The starting design was a 116-residue nanobody modelled against a thioesterase superfamily protein from Pseudovibrio, where it sat across neighbouring stretches from the two ends of the target chain. All structures and outcomes here are computational predictions, untested by experiment.

Target sequence: MAVSKSDLEKYASVTTDKLRYCDADSQGHVNNAVFSTFLETGRTELFIHEKLNLFTKTSGFALANLNMDFLRPVFWPGEVQIYTGISKIGGSSLELHQLVIQNNEIAASAKTTMVQIDLTTNKAKKFTDDIRQELSNYLL

Starting nanobody: QVQLQESGGGLVQAGGSLRLSCAASGNTSGIRVMGWYRQAPGKEREFVAGINDDNTNYADSVKGRFTISRDNAKNTVYLQMNSLKPEDTAVYYCAAFEPRKGEKYWGQGTQVTVSS

Predicted structure:
Amino acid sequence: MAVSKSDLEKYASVTTDKLRYCDADSQGHVNNAVFSTFLETGRTELFIHEKLNLFTKTSGFALANLNMDFLRPVFWPGEVQIYTGISKIGGSSLELHQLVIQNNEIAASAKTTMVQIDLTTNKAKKFTDDIRQELSNYLL
Amino acid sequence: QVQLQESGGGLVQAGGSLRLSCAASGNTSGIRVMGWYRQAPGKEREFVAGINDDNTNYADSVKGRFTISRDNAKNTVYLQMNSLKPEDTAVYYCAAFEPRKGEKYWGQGTQVTVSS
């Protein structure tokens, strides 16, 4: 399934992950469990490295839900691109839409729910108005 | 690289209306978010309204009175300001944002003055 460039440009973050020999089975198919690692790389690049600095000494994020459709196999050798965008902003949670792409075809599509956590209490922490405004700039 | 041009500011009596426009030009292919900020004398610049493809967002102080809209074909955003109050007096700045690049662009500003 090929994807249009205009659809991909809506996603705030794209990153590349190089495939490892150990990620694949004897036929070169990347194991399904590794896809969750691809998705984590995409989230980390969006939240920490590239755009949003949401992790602090007192604030973190926990993965609350991951719903993933496996659409095509991913083959070693090579690389994947991971697209990550925000689809919904809750009080203390974000819903993300993520795509794993190899050779311009979607291999996996996921909806991921992240919850902001106060690291000192380990409880959900509401976004401030300033943070909510900044997050809204990245909505799909 | 991207240039923003505001228009439509001016003087209006309290209770009146104005419509601001902001046209984006240059390399606009990555611009997905446009909006308006304002800065009154002696105050910090504050968010007023924003729009992307499917979503609008407003500051609480303007909800119900201001409406943002966008003409995607022209890369132009509009701010319809109704029921204006003296507190709305400010320089209004157009802003555009490229989420992929993380770049924010600003216009030169247009003065809005609401007399009592």

Numbering runs sequentially along each chain, with no antibody scheme. In the binder's CDR3 loop, R100 hydrogen-bonded to the backbone of target L8 and Y11 and lay against V14, while binder F97 and P99 together covered target A12, N137 and Y138. In CDR1, R32 bonded to the target backbone at K10 and L139, and binder V33 rested on target N137. CDR2 linked N52 to the backbone of target L139 and N57 to target Q133, which also met the binder's framework residue F47.

Each mutant was made from, and compared with, the best design up to that point, called the parent sequence. All substitutions were in the binder.

## Mutant 1: D53V+P99K+R100N

D53V+P99K+R100N was predicted to weaken binding. Binder D53 had only grazed target K10, but P99 had fitted against target A12 and Y138, and R100 had held the target's backbone. The mutant could not be placed reliably, so its contacts are unknown. Losing proline's rigidity or arginine's reach may have mattered, and the parent sequence stayed unchanged.

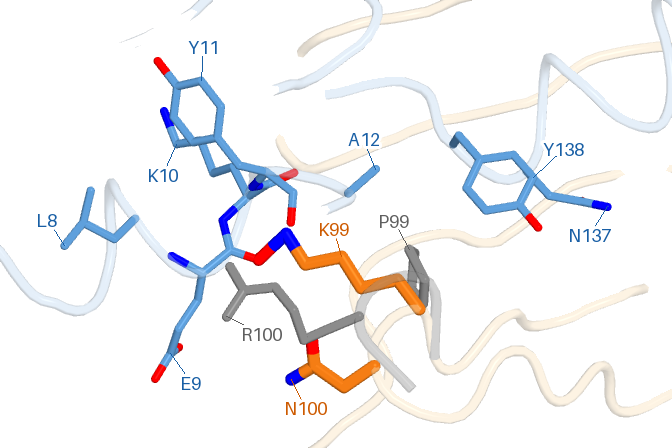
P99K+R100N near target L8, Y11, A12 and Y138, with old side chains in gray, new ones in orange and target residues in blue. Here and below, any dashes link polar atoms that lie close in one sampled model; the text counts only contacts that most of the models share.

## Mutant 2: G102H

The single substitution G102H was predicted to strengthen binding and was carried forward. Glycine at this CDR3 position had merely brushed target K51. Histidine lay against target E50 and Y138 and hydrogen-bonded to both, although a bond from the backbone of binder R100 to target K51 disappeared. A flat, polar ring apparently made good use of space that glycine had left empty.

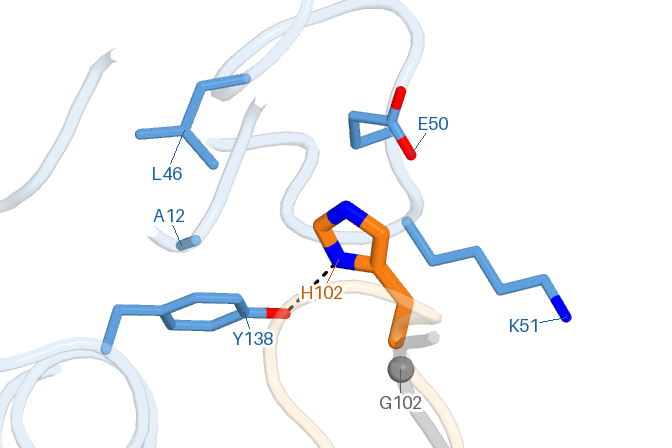
G102H beside target E50, K51 and Y138.

## Mutant 3: V33P+N57T+R100Y

Predicted binding weakened sharply with V33P+N57T+R100Y, which was discarded. In the parent sequence, V33 touched target N137, N57 only skimmed target Q133 and S136, and R100 kept its hold on the target backbone. No dependable arrangement emerged for the mutant. Tyrosine cannot reproduce arginine's spread of hydrogen-bond donors, and proline may have distorted CDR1, but these effects could not be separated.

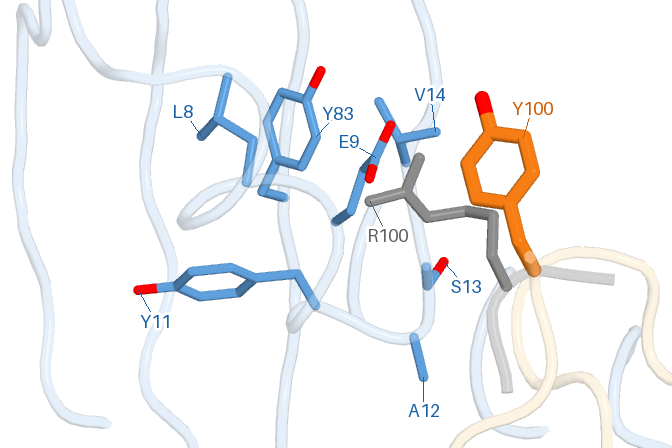
R100Y among target L8, Y11, V14 and Y83.

## Mutant 4: N57H+F97L+R100K

N57H+F97L+R100K was predicted to weaken binding greatly and was not kept. Its position on the target was too uncertain to show new contacts. Binder N57 had been marginal, whereas F97 had covered target N137 and Y138, and R100 had bonded to target L8 and Y11. The CDR3 substitutions look conservative, yet leucine lacks phenylalanine's broad face and lysine lacks arginine's branched guanidinium group. Either loss could have been costly.

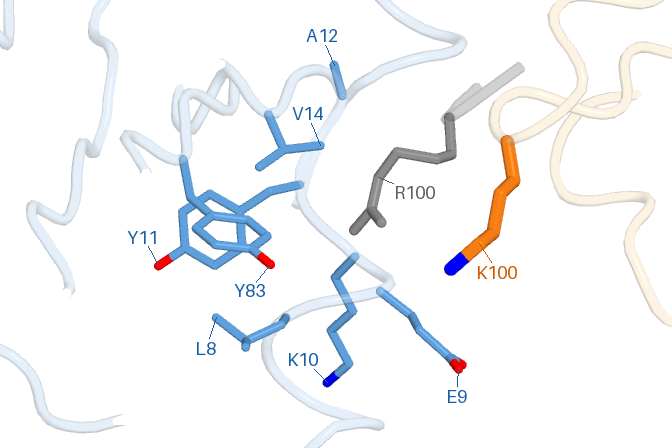
R100K with target L8, E9, Y11 and V14.

## Mutant 5: K104Y

K104Y left predicted binding essentially unchanged. The CDR3 lysine had formed a salt bridge with target E134, and tyrosine instead hydrogen-bonded to target N137. The new polar contact seems to have roughly compensated for the old, and the parent sequence retained K104.

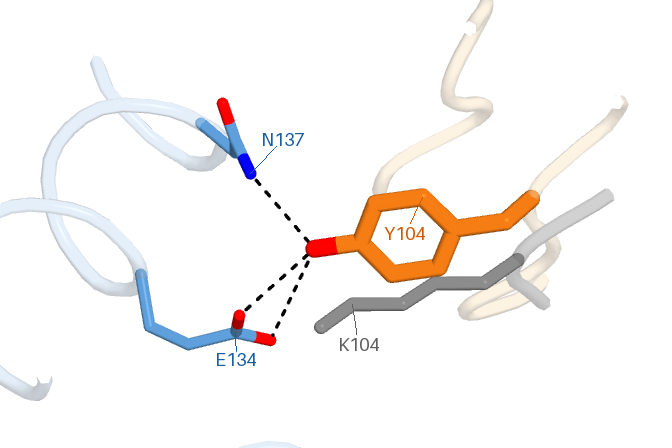
K104Y next to target E134 and N137.

## Mutant 6: R32N+V33S+D53S

R32N+V33S+D53S was predicted to strengthen binding and became the parent sequence. Binder R32 had by now been simply leaning on target K10, another positive residue, whereas the shorter, neutral asparagine bonded to the backbone of target N137 and L139. Binder S33 touched target N137 more lightly than valine had, and S53 just reached target L140, where aspartate had made no lasting contact.

Elsewhere, binder S29 gained a hydrogen bond to target E9, while binder F47 and K104 lost their contacts with target Q133 and E134. Exchanging a like-charge encounter for backbone bonds plausibly helped, though this mutant alone could not assign the credit.

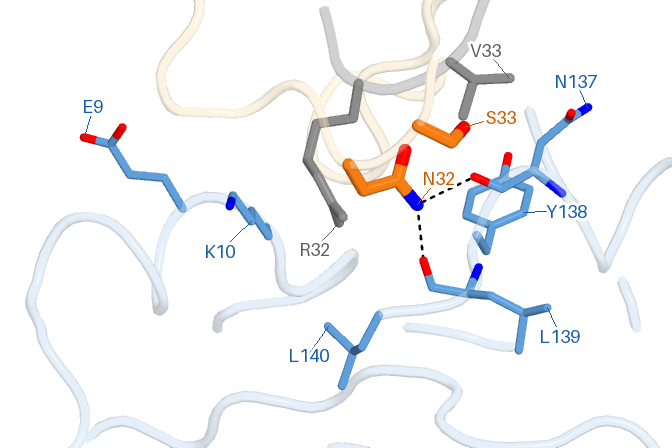
R32N+V33S near target K10, N137 and L139.

## Mutant 7: N55R+E98R+E103T

Binding was predicted to strengthen with N55R+E98R+E103T, and all three substitutions were kept. In CDR2, N55 had made no consistent contact, but arginine stretched along target L139 and bonded to the backbone of L140, the target's last residue. Binder position 98 had no stable partner before or after, and position 103 gave up a faint touch on target K51.

Binder F47 also returned to target Q133, P99 met target K10, and H102 gained a bond to the backbone of target A12 while leaving target H49. The reach of R55 is the most direct explanation, although removing two negative charges from CDR3 may have contributed.

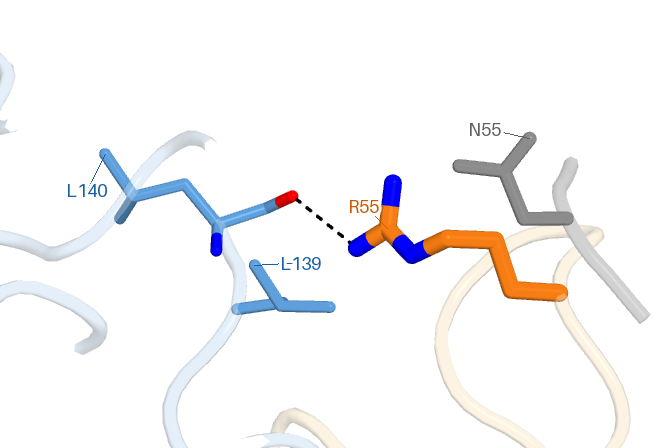
N55R alongside target L139 and L140.

## Mutant 8: G30T+N32Y+S33V

The CDR1 combination G30T+N32Y+S33V was predicted to weaken binding substantially and was dropped. Binder T30 pressed against target E9, which glycine had hardly reached. Y32 lay against target E9 and K10 and bonded to the backbone of target S6, abandoning asparagine's bonds to target N137 and L139. V33 still touched target N137 but could not make the hydrogen bond that serine had by then formed.

Binder S29 lost its bond to target E9, and N52 and P99 lost packing against target L139 and K10. The added bulk appears to have disrupted a network better served by small polar side chains.

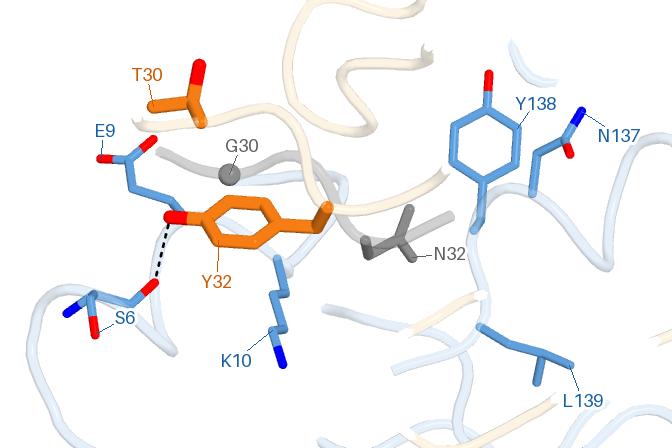
G30T+N32Y with target S6, E9, K10, N137 and L139.

## Mutant 9: S33N+F97Y+R100T

For S33N+F97Y+R100T, the prediction was much weaker binding, so the parent sequence stood. The substitutions removed the serine bonded to target N137, added a hydroxyl to the ring covering target N137 and Y138, and shortened the side chain reaching target L8 and Y11. Threonine was probably too short for that job, but without a trustworthy model of the complex, the cause remained open.

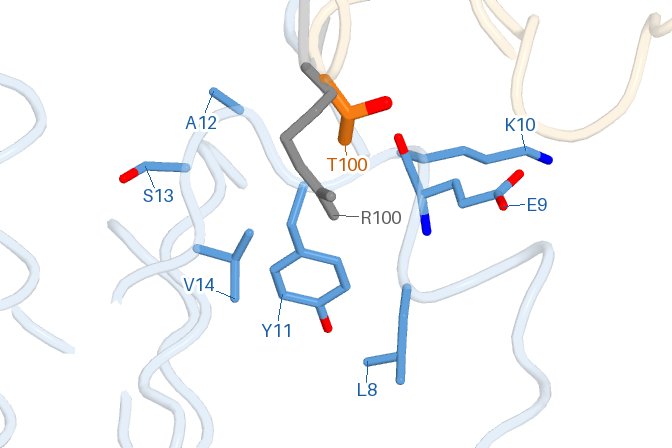
R100T laid onto the parent sequence's pose, near target L8, Y11 and V14.

## Mutant 10: R100L

On its own, R100L was predicted to weaken binding severely. Leucine nestled against target E9, S13 and V14, and its backbone bonded to that of target Y11, but its side chain could not replace arginine's hydrogen bonds. The salt bridge from binder K104 to target E134, which had reappeared in the parent sequence, also broke. Hydrophobic contact alone therefore seems insufficient here, consistent with the earlier mutants that replaced this arginine. R100 was retained.

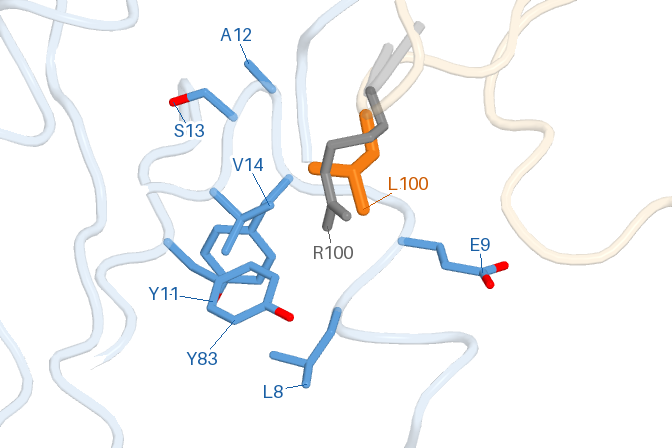
R100L among target L8, E9, Y11, S13 and V14.

## Mutant 11: S29K+S33R+R100K

S29K+S33R+R100K was predicted to weaken binding and was set aside. Binder K29 touched target E9 without serine's hydrogen bond, while R33 kept a bond to target N137 and spread onto S136. K100 formed a salt bridge with target E9 in place of arginine's contacts with target L8, Y11 and V14.

Among other shifts, binder R55 gained a bond to the backbone of target S87, but N32 and H102 lost theirs to target N137 and A12. The new charge pair apparently did not offset the combined losses.

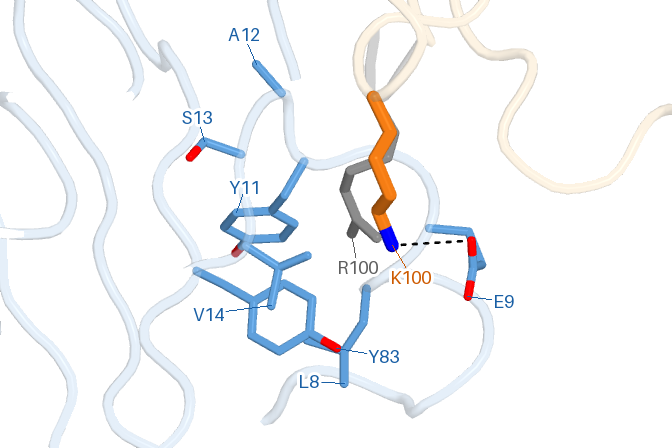
R100K beside target L8, E9, Y11 and V14.

## Mutant 12: N32R

N32R, a return to the starting residue, was predicted to weaken binding by a wide margin. Arginine still touched target K10, but brought a positive charge close to it and gave up the bonds to the backbone of target N137 and L139. Binder P99 also slipped off target K10. Repulsion and lost hydrogen bonds are both likely causes, which supports a role for N32 in the gain of mutant 6. Asparagine stayed.

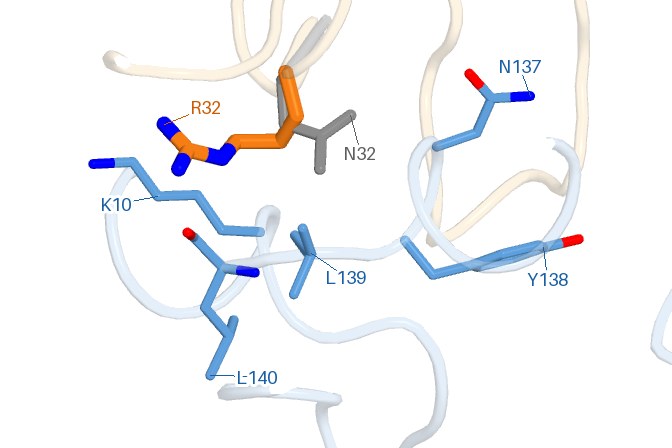
N32R near target K10, N137 and L139.

## Mutant 13: R55E+F97N+H102G

Modelled binding became far weaker with R55E+F97N+H102G, and the mutant was not adopted. Binder R55 had held target L139 and L140, F97 and H102 had both contacted target Y138, and H102 had also bonded to the backbone of target A12 and K51. No convincing binding geometry remained. Stripping both rings from around target Y138 probably hurt, as may placing a negative charge near the target's C-terminus.

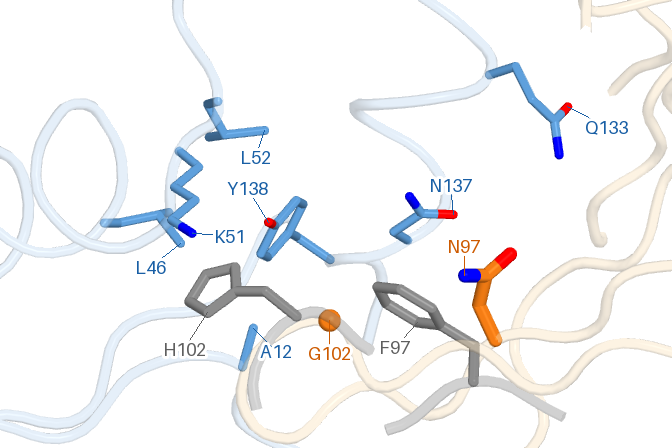
F97N+H102G with target A12, K51, N137 and Y138.

## Mutant 14: R55P

R55P was predicted to weaken binding, leaving the parent sequence in place. Proline kept none of arginine's contacts with target L139 and L140. Binder S53 picked up a bond to the backbone of target L140, but N52, H102 and K104 lost polar links to target L139, A12 and E134, respectively. This suggests that R55 was useful, although proline's constrained backbone may also have reshaped CDR2.

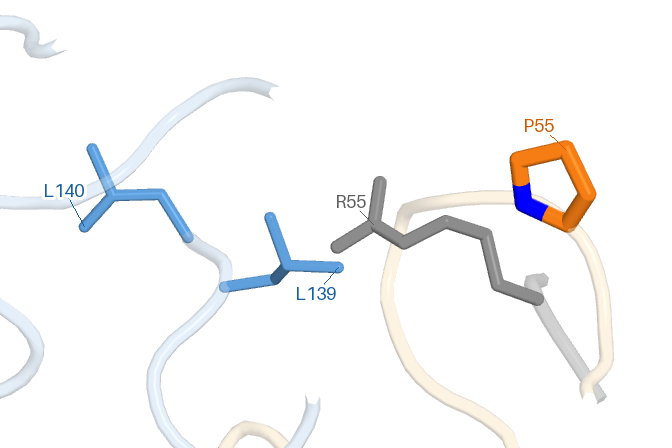
R55P next to target L139 and L140.

## Mutant 15: N57R

N57R was predicted to strengthen binding and was kept. The CDR2 asparagine had been hydrogen-bonded to target Q133, whereas arginine lay against target S136. Binder S33 settled against target N137, and R55 traded packing against target L139 for a bond to the backbone of target S87. Binder N32 and H102 lost bonds to target N137 and A12. These mixed changes do not clearly explain the gain.

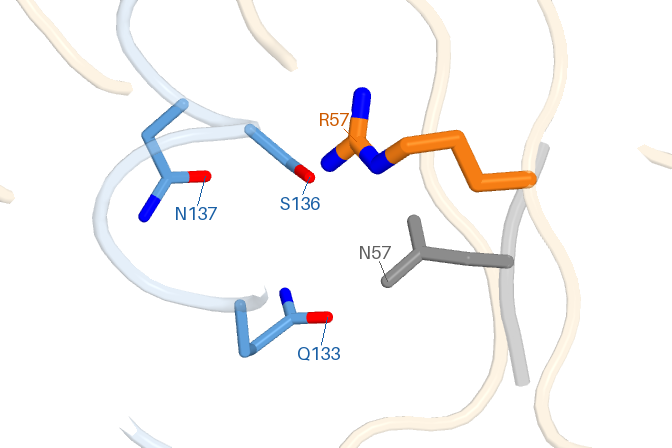
N57R beside target Q133, S136 and N137.

## What the target favors

Mutant 15 was the best design overall, predicted to bind far more strongly than the start, and its interface was modelled with confidence. It carried R32N+V33S+D53S+N55R+N57R+E98R+G102H+E103T.

Final nanobody: QVQLQESGGGLVQAGGSLRLSCAASGNTSGINSMGWYRQAPGKEREFVAGINSDRTRYADSVKGRFTISRDNAKNTVYLQMNSLKPEDTAVYYCAAFRPRKHTKYWGQGTQVTVSS

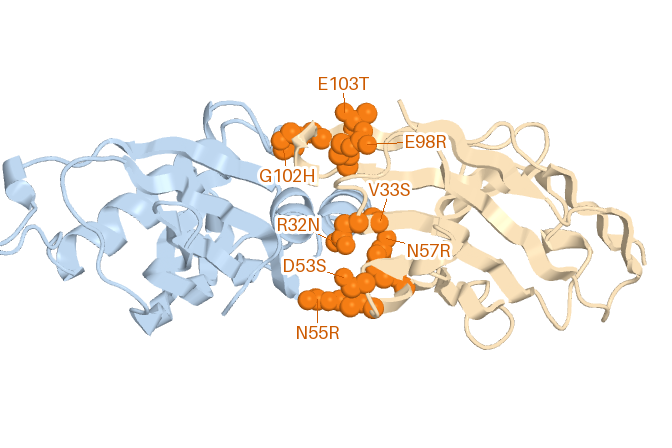
The final complex, with the target in pale blue, the binder in pale orange and side chains that differ from the start as orange spheres.

The predictions favor a binder that hydrogen-bonds to the target's exposed backbone and surrounds target Y138 with rings. In CDR3, that means arginine at 100 for target L8 and Y11, and histidine at 102 for target K51 and Y138. Binder F97 and P99 complete the packing, though neither was changed alone.

In CDR1, the predictions favor small, neutral, polar side chains, most clearly asparagine at 32 and more tentatively serine at 29 and 33. In CDR2, they favor long arginines at 55 and 57, alongside the backbone bonds of N52. Binder position 104 tolerated either lysine or tyrosine. The changes to avoid are replacing R100, even with lysine, putting bulk or positive charge at binder position 32 beside target K10, and introducing proline at binder position 55.